# Redesigning a minibinder against Holliday junction resolvase

The target, Holliday junction resolvase: MNTLEFKLNLRPQAHQSFKIGRGGIKYKPKKIVDYQNYLRTLVGEQLPNNFVIIPAGTPIIVEYIEYSYAYLKSTPKKRRVPNMPKVTKPDLQDNLNKAFFDALEGLLYEQDQNIVEIKNMSKFYSDSDYIKVKFVY

The starting minibinder: QESRELRRLRREAERLVRELRRMRRERPELSDRKSEQWFRMIETYSSLAEEAETDEARIRLVRKLIYAAETLRRHMRELEAQ

Computed backbone of the complex, before any changes:
């Protein structure tokens, strides 16, 4: 059994669909490309030296993934509870997860379909922007 | 502005990768599943280092590349000795 845990100090971003440019050519928005590149760099820096990419066919369990956003300035101090639920966009399941796990395909695992279970996923406010995640395989 | 440490590490990485590519080309029987996994990690860390925005990140990623390359070289030499 192998485990990988990451704390990634960046503001979580949602998936953005390809846009159609002139001539019908599909392209990814620069904002999501930059986000996913930075995300890959942060993960790569934290990989163990003996890590090799998880091959196709190996089941991966995500024990948890947490998307934290710094409290809004407008949030009153009395409402700033630890891990305050974020009940606004972006959507957790289809948008945040897709952007995150798509970015790690080819770096951490060969195919995102290696992921067979996500036990806990959450989106909240706290003192800082980050993503925390644990993989078991 | 690339630091002297990063420049030194990149030259070391380049020498290692050239040696490994030569070994793979000259001795294709030394290419097994483990070798392919380490070649992939070398390519991954090289690509990430090119995309990194700070010298600190580039240095860490090139050091990981060098570790992977040294590990692969050791593995290929063990296969050669069998």
């Amino acid at each position: 059994m192998n485990t990988l845990e990451f704390k990634l100090n960046l503001r979580p971003q949602a998936h953005q669909s390809f846009k159609i440019g002139r001539g019908g050519i599909k392209y990814k928005p620069k904002k999501i490309v930059d986000y996913q590149n930075y995300l890959r760099t942060l993960v790569g820096e934290q990989l163990p030296n003996n890590f090799v990419i998880i091959p196709a066919g190996t089941p991966i369990i995500v024990e948890y993934i947490e998307y934290s956003y710094a409290y809004l300035k407008s949030t009153p101090k009395k409402r700033r509870v630890p891990n305050m639920p974020k009940v606004t966009k972006p959507d957790l399941q289809d948008n945040l997860n897709k952007a995150f796990f798509d970015a790690l395909e080819g770096l951490l695992y060969e195919q995102d379909q290696n992921i067979v279970e996500i036990k806990n996923m959450s989106k909240f406010y706290s003192d800082s922007d980050y993503i925390k995640v644990k993989f078991v395989y | 502005q690339e630091s002297r440490e990063l420049r030194r590490l990149r030259r070391e990485a380049e020498r290692l990768v050239r040696e490994l590519r030569r070994m793979r080309r000259e001795r294709p029987e030394l290419s097994d599943r483990k070798s392919e996994q380490w070649f992939r990690m070398i390519e991954t860390y090289s690509s990430l280092a090119e995309e990194a925005e700070t010298d600190e990140a580039r240095i860490r990623l090139v050091r990981k590349l060098i570790y992977a390359a040294e590990t692969l070289r050791r593995h290929m030499r063990e296969l050669e000795a069998q």

Nothing here was measured in a lab; every structure and every effect on binding was predicted by a model.

## Candidate 1: Q37A

Introduced into the starting design, Q37A produced essentially no change in predicted binding. Gln37, on the binder's second helix, had rested against the target's Val52, and alanine still reached it. The glutamine's amide therefore seemed to add little. The starting design remained the parent sequence, the one on which the next candidate was built.

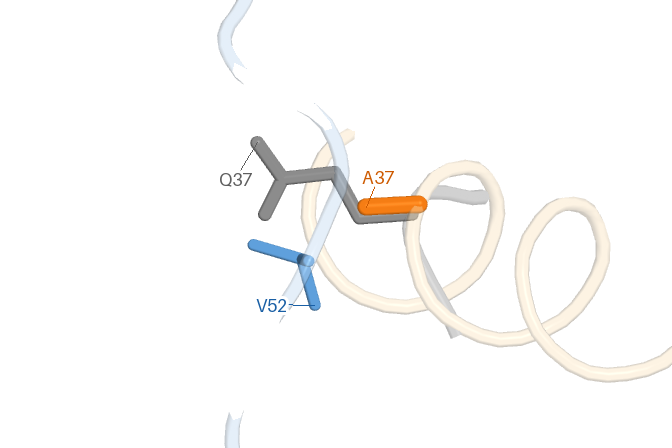
Q37A beside target Val52, with the old side chain in gray, the new one in orange and the target in blue. Only one of the repeated predictions is pictured each time, with dashes for its possible hydrogen bonds; only those that persist from model to model count as bonds in the text.

## Candidate 2: L48R, E51Q and L61M

In the model, L48R, E51Q and L61M made the binder far less sticky toward the target. On helix 2, Leu48 had leaned on target Arg40 and Glu51 had grazed target Asn37, while Leu61 on helix 3 had covered target Gly44 and Glu45. The candidate found no reliable binding position and was dropped. Placing one arginine against another may have caused repulsion, though the three effects could not be separated.

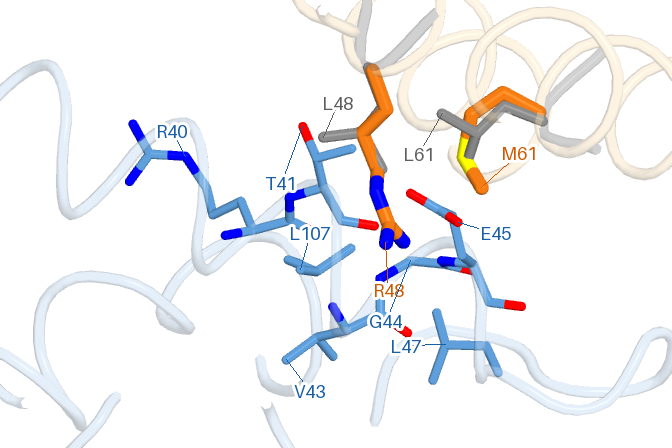
L48R and L61M, overlaid on the parent's pose near target Arg40, Gly44 and Glu45.

## Candidate 3: R40T, L61H and Y67G

Carrying R40T, L61H and Y67G, the modelled complex appeared much less stable than with the parent sequence. The binder's Arg40, on helix 2, had touched target Ile53 and formed a salt bridge with Glu110. On helix 3, Leu61 had met target Gly44 and Glu45, and Tyr67 had met Asn49. No convincing complex remained. Threonine cannot form a salt bridge, histidine is more polar than leucine, and glycine tends to loosen helices, so any of them could have contributed.

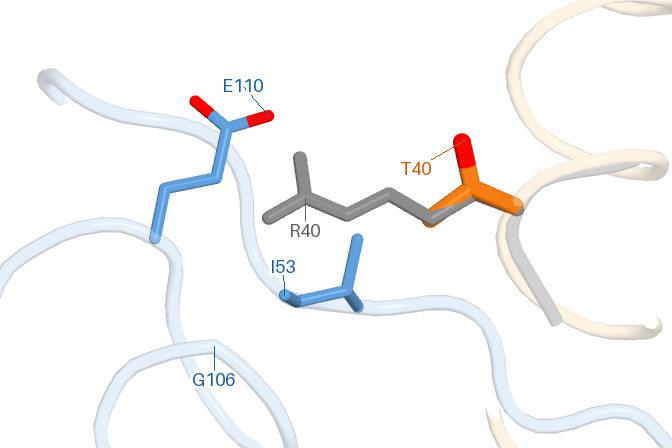
R40T, overlaid on the parent's pose near target Ile53, Gly106 and Glu110.

## Candidate 4: A57V

A57V was predicted to be neutral for binding. Ala57, on helix 3, had only brushed target Glu45. The larger valine settled against it, and binder Glu53 picked up a contact with target Tyr38. These added contacts brought no evident benefit, and the parent sequence was kept.

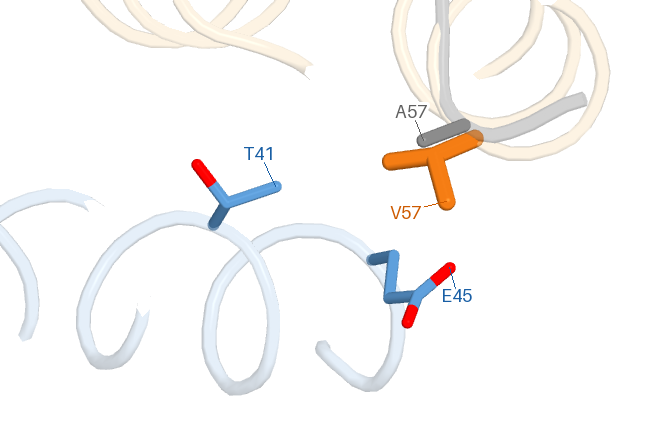
A57V beside target Thr41 and Glu45.

## Candidate 5: M41Y, Y45S and A57N

With M41Y, Y45S and A57N, the binder was expected to bind far less avidly. Two of these positions, both on helix 2, had faced a hydrophobic target loop: Met41 lay across Phe51, Val52 and Ile53, and Tyr45 against Leu47. Binder Ala57 had hardly reached the target. The candidate could not be placed with confidence, perhaps because tyrosine crowded one site while serine left the other underfilled.

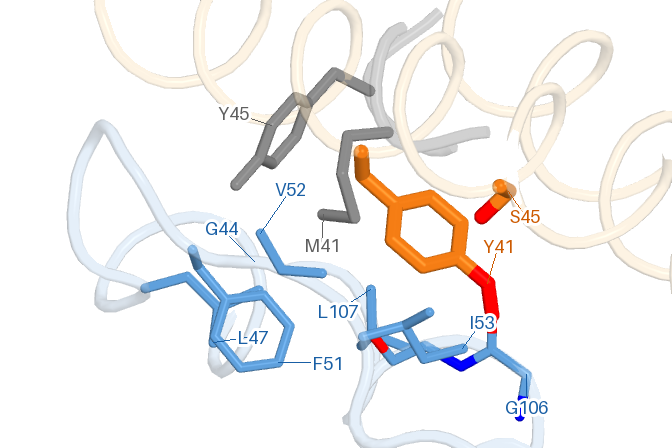
M41Y and Y45S with target Leu47, Phe51, Val52 and Ile53.

## Candidate 6: T44V, R60K and K64F

Introduced into the parent sequence, T44V, R60K and K64F produced a large loss in predicted binding. Thr44, on helix 2, had skimmed target Gly106 and Leu107. On helix 3, Arg60 had formed a salt bridge with target Glu45, while Lys64 lay along that glutamate and hydrogen-bonded to the target's Asn49 and Leu47 backbone. No dependable pose emerged. A phenylalanine side chain cannot donate those hydrogen bonds, making K64F a plausible but unproven cause.

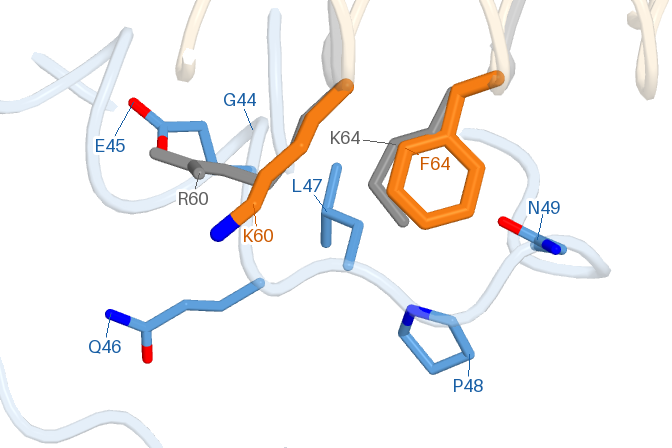
K64F and R60K, overlaid on the parent's pose near target Glu45, Leu47 and Asn49.

## Candidate 7: L48G, A57T and Y67L

L48G, A57T and Y67L left the modelled binder much less sticky toward the target. Leu48 and Tyr67 had rested on target Arg40 and Asn49, respectively, with Ala57 at the fringe. Afterward, the binder had no well-defined place on the target. Glycine may have cost both packing and helix stability, although the other two substitutions could have shared the blame.

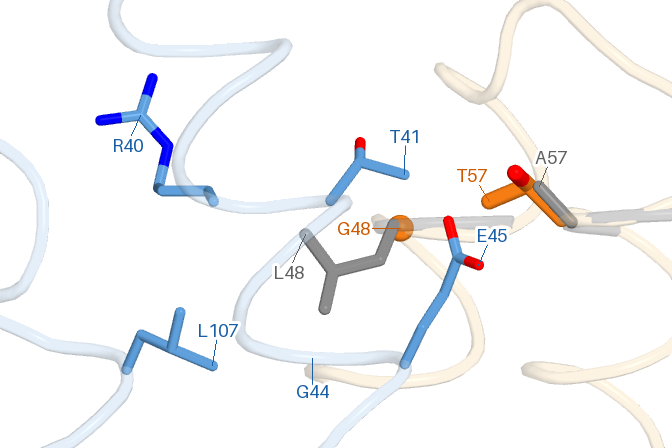
L48G and A57T, overlaid on the parent's pose near target Arg40, Thr41 and Glu45.

## Candidate 8: M41V

Carrying M41V alone, the computed complex appeared far less stable than with the parent sequence. Met41 had spanned target Phe51, Val52 and Ile53, but with valine the model found no trustworthy arrangement. Valine is hydrophobic too, yet it is short and branches close to the backbone, so it probably lacked the reach to lie along this loop.

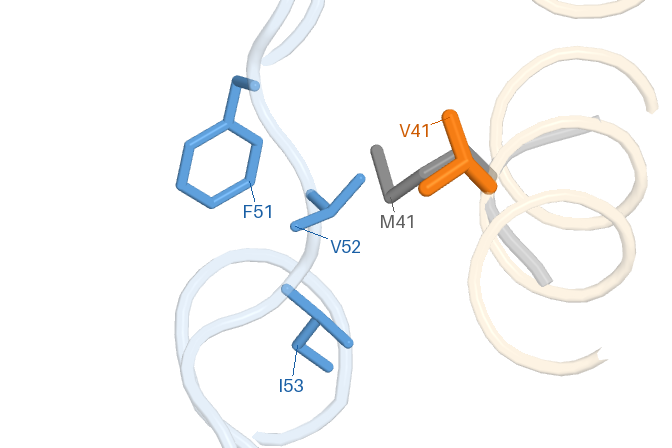
M41V, overlaid on the parent's pose near target Phe51, Val52 and Ile53.

## Candidate 9: R33Y, Y45K and R60Q

Together, R33Y, Y45K and R60Q were predicted to be highly detrimental to binding. Arg33, on helix 2, had made only glancing contact with target Pro55, whereas Tyr45 had covered target Leu47 and Arg60 had paired with Glu45. The candidate's placement was too uncertain to show new contacts. Putting a charge beside a leucine and giving up a salt bridge were both plausible costs.

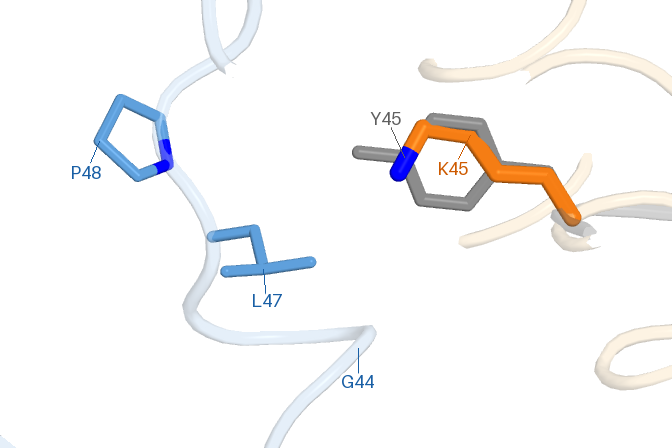
Y45K, overlaid on the parent's pose near target Gly44, Leu47 and Pro48.

## Candidate 10: Y45H

With Y45H, the binder was expected to hold the target much less avidly. Tyr45 had pressed against target Leu47, and replacing it was enough to leave no credible complex. Histidine keeps a ring, but a smaller and more polar one. The site seemed to need a broad hydrophobic face, which the serine and lysine tried earlier also lacked.

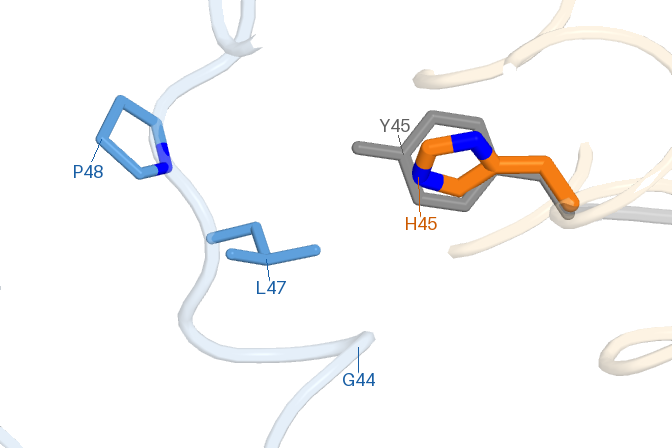
Y45H beside target Gly44, Leu47 and Pro48.

## Candidate 11: T44I

Introduced into the parent sequence, T44I produced a gain in predicted binding. Where Thr44 had scarcely reached target Gly106 and Leu107, isoleucine nestled against target Ile53. Farther along helix 2, binder Glu51 gained a salt bridge with target Arg40.

Trading a small polar side chain for a larger hydrocarbon probably extended the hydrophobic patch around binder Met41. Valine had been tried here only alongside two other substitutions, so its own effect was unknown. The T44I design became the parent sequence.

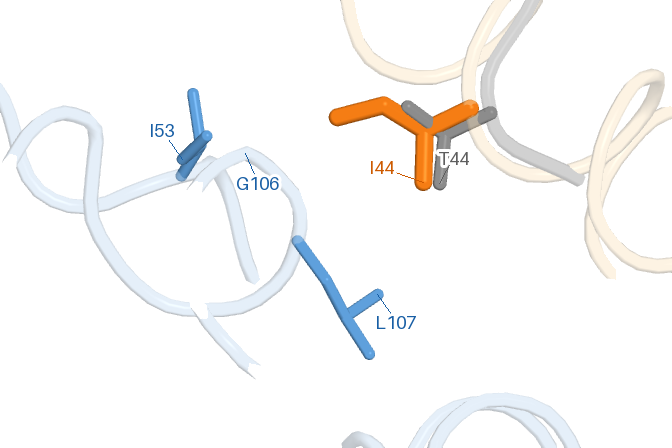
T44I with target Ile53, Gly106 and Leu107.

## Candidate 12: Q37A, F39M and A57M

In the model, Q37A, F39M and A57M left the binder about as sticky as the new parent sequence. Ala37 kept the contact with target Val52, and position 39 on helix 2 had no lasting contact before or after. Met57 reached target Tyr38 and Thr41, where alanine had only brushed Thr41 and Glu45. Binder Leu48 and Glu53 also gained contacts with target Thr41 and Tyr38, respectively. Extra packing at this edge again seemed to count for little, and the substitutions were not kept.

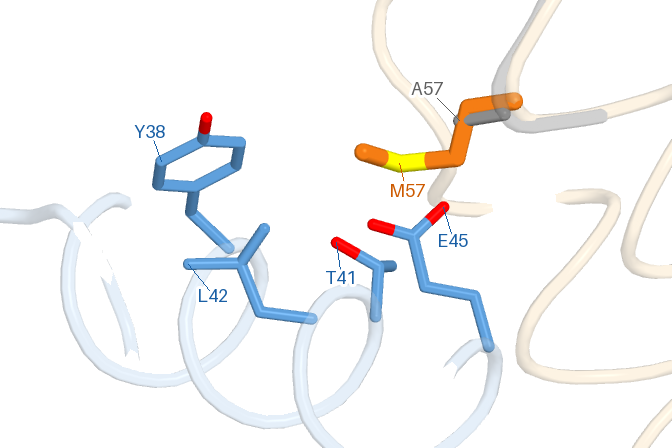
A57M with target Tyr38, Thr41, Leu42 and Glu45.

## Candidate 13: M41L

Carrying M41L, the predicted complex appeared far less stable than with the parent sequence. Methionine's fit against target Phe51, Val52 and Ile53 gave way to an unresolved binding position. Leucine is similar in size and also hydrophobic, which pointed to shape. Taken with the valine result and the tyrosine-containing candidate, this suggested that the loop suited a slender, flexible, unbranched side chain.

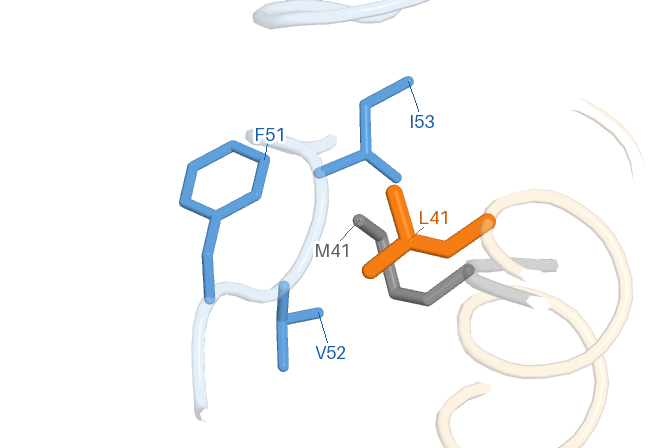
M41L beside target Phe51, Val52 and Ile53.

## Candidate 14: R40K, E50R and E51I

Applied together on helix 2, R40K, E50R and E51I were predicted to be beneficial for binding. Lys40 stayed against target Ile53 but lost the arginine's salt bridge to Glu110. Position 50 made no consistent contact with either side chain. At position 51, a salt bridge to target Arg40 gave way to isoleucine packing against target Asn37 and Thr41, and binder Leu48 now reached Thr41 as well.

Exposed salt bridges often contribute little because water competes for the charges, so the new packing may have outweighed their loss. No candidate isolated any one of these substitutions, however. All three joined T44I in the parent sequence.

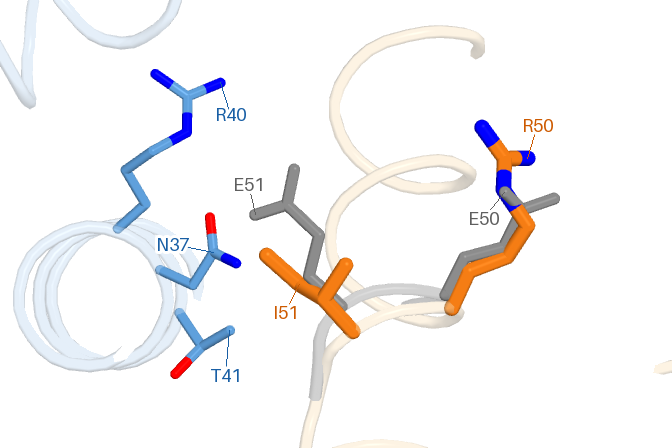
E51I and E50R, shown with target Asn37, Arg40 and Thr41.

## Candidate 15: K40R, L48E and K64E

With K40R, L48E and K64E, the binder was expected to bind far less avidly. Lys40 had touched target Ile53, and Leu48 had covered target Arg40 and Thr41. Lys64 had lain over target Gly44 and Glu45 while hydrogen-bonding to the adjoining loop. No clear pose survived. Since earlier parents had carried Arg40, the glutamates were likelier causes: one replaced a hydrophobic contact, and the other removed a hydrogen-bond donor and put negative charge near target Glu45.

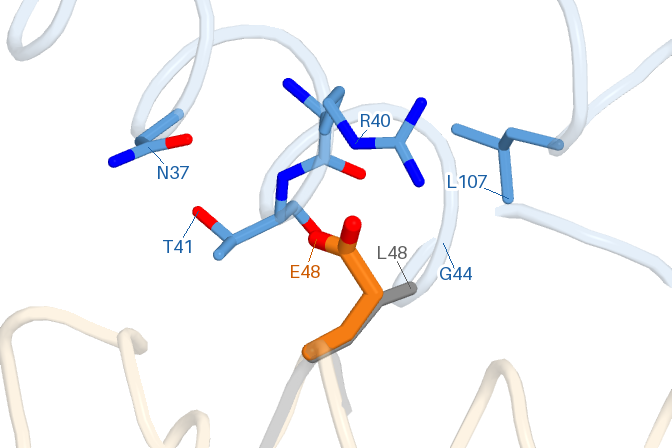
L48E, overlaid on the parent's pose near target Arg40 and Thr41.

## Candidate 16: I44T, A57V and K64L

Introduced into the parent sequence, I44T, A57V and K64L produced a steep loss in computed binding. Ile44, which by now touched both Ile53 and Leu107 on the target, reverted to the less favored threonine. Leucine could not replace Lys64's hydrogen bonds to target Leu47 and Asn49. The model settled on no reliable complex. A57V, near target Glu45, had been neutral alone, so suspicion fell on the other two.

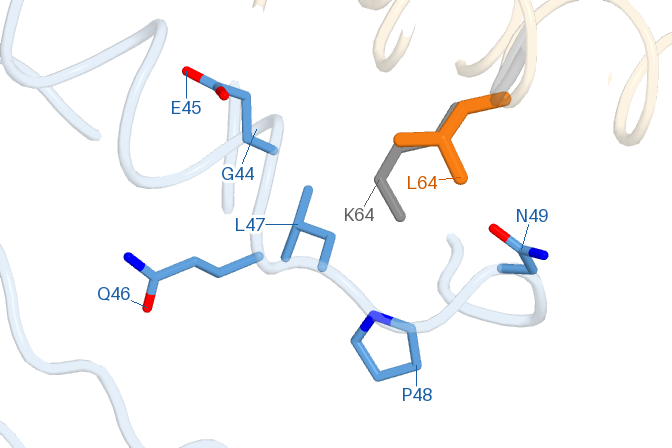
K64L, overlaid on the parent's pose near target Glu45, Leu47 and Asn49.

## Candidate 17: K64R

K64R made the binder far less sticky toward the target in the prediction. Lys64 had stretched across target Gly44 and Glu45 to bond with the Leu47 backbone and Asn49. Arginine preserved the charge, yet gave no convincing pose. Its broad, flat tip may not have fitted where lysine's compact amine did. A need for that particular donor would also be consistent with the candidates carrying phenylalanine, glutamate or leucine here. The parent sequence stood.

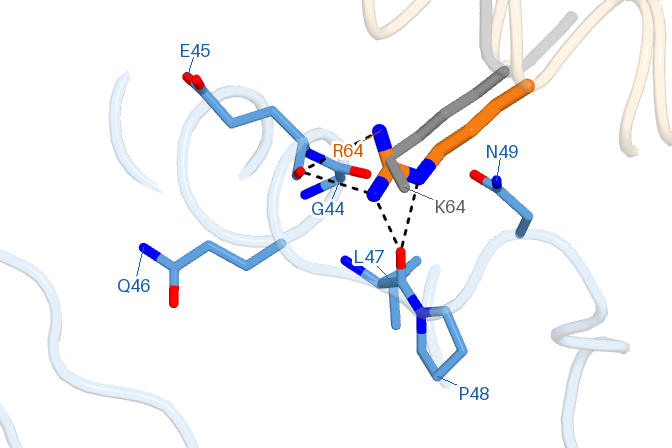
K64R with target Gly44, Glu45, Leu47 and Asn49.

## The final design

The best design was candidate 14, carrying R40K, T44I, E50R and E51I. It was predicted to bind far better than the starting design, and its interface was modelled with confidence.

Its sequence: QESRELRRLRREAERLVRELRRMRRERPELSDRKSEQWFKMIEIYSSLARIAETDEARIRLVRKLIYAAETLRRHMRELEAQ

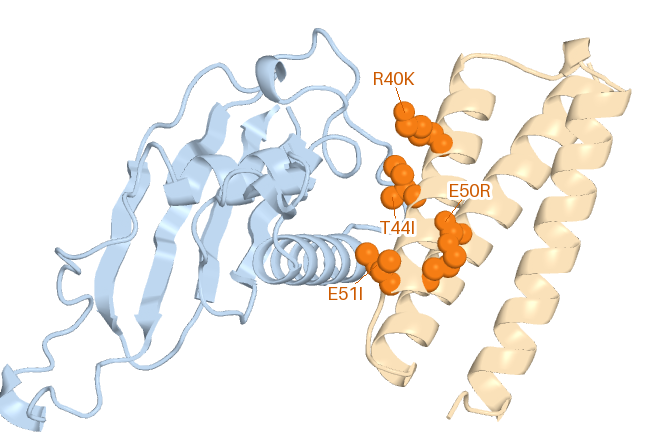
The whole final complex, with the target in pale blue, the binder in pale orange and the side chains changed from the start as orange spheres.

## What this target wants from a binder

The predictions favored a hydrophobic face on helix 2, fitted to the target loop running from Leu47 to Ile53. That meant methionine at binder position 41, tyrosine at 45 and isoleucine at 44, the only substitution to help on its own. Binder Trp38 and Lys40 also touched this loop, though Trp38 was never varied. Against the neighboring target helix, the favored design placed Leu48 and Ile51, both judged only in combinations.

On helix 3, the predictions favored lysine at 64, hydrogen-bonded to the target's Leu47 backbone and Asn49. Around it, binder Arg60 paired with target Glu45, and Leu61 and Tyr67 added packing. Every candidate that altered those three fared badly, but always with other substitutions present.

The clearest things to avoid were seemingly conservative swaps at the core: leucine or valine for Met41, histidine for Tyr45 and arginine for Lys64 each sharply reduced predicted binding. Charged residues or glycine at 48 also looked risky. Trimming position 37 or adding hydrophobic bulk at 57 made little difference. Overall, the predictions favored leaving the closely fitted core intact and extending hydrophobic contact along helix 2.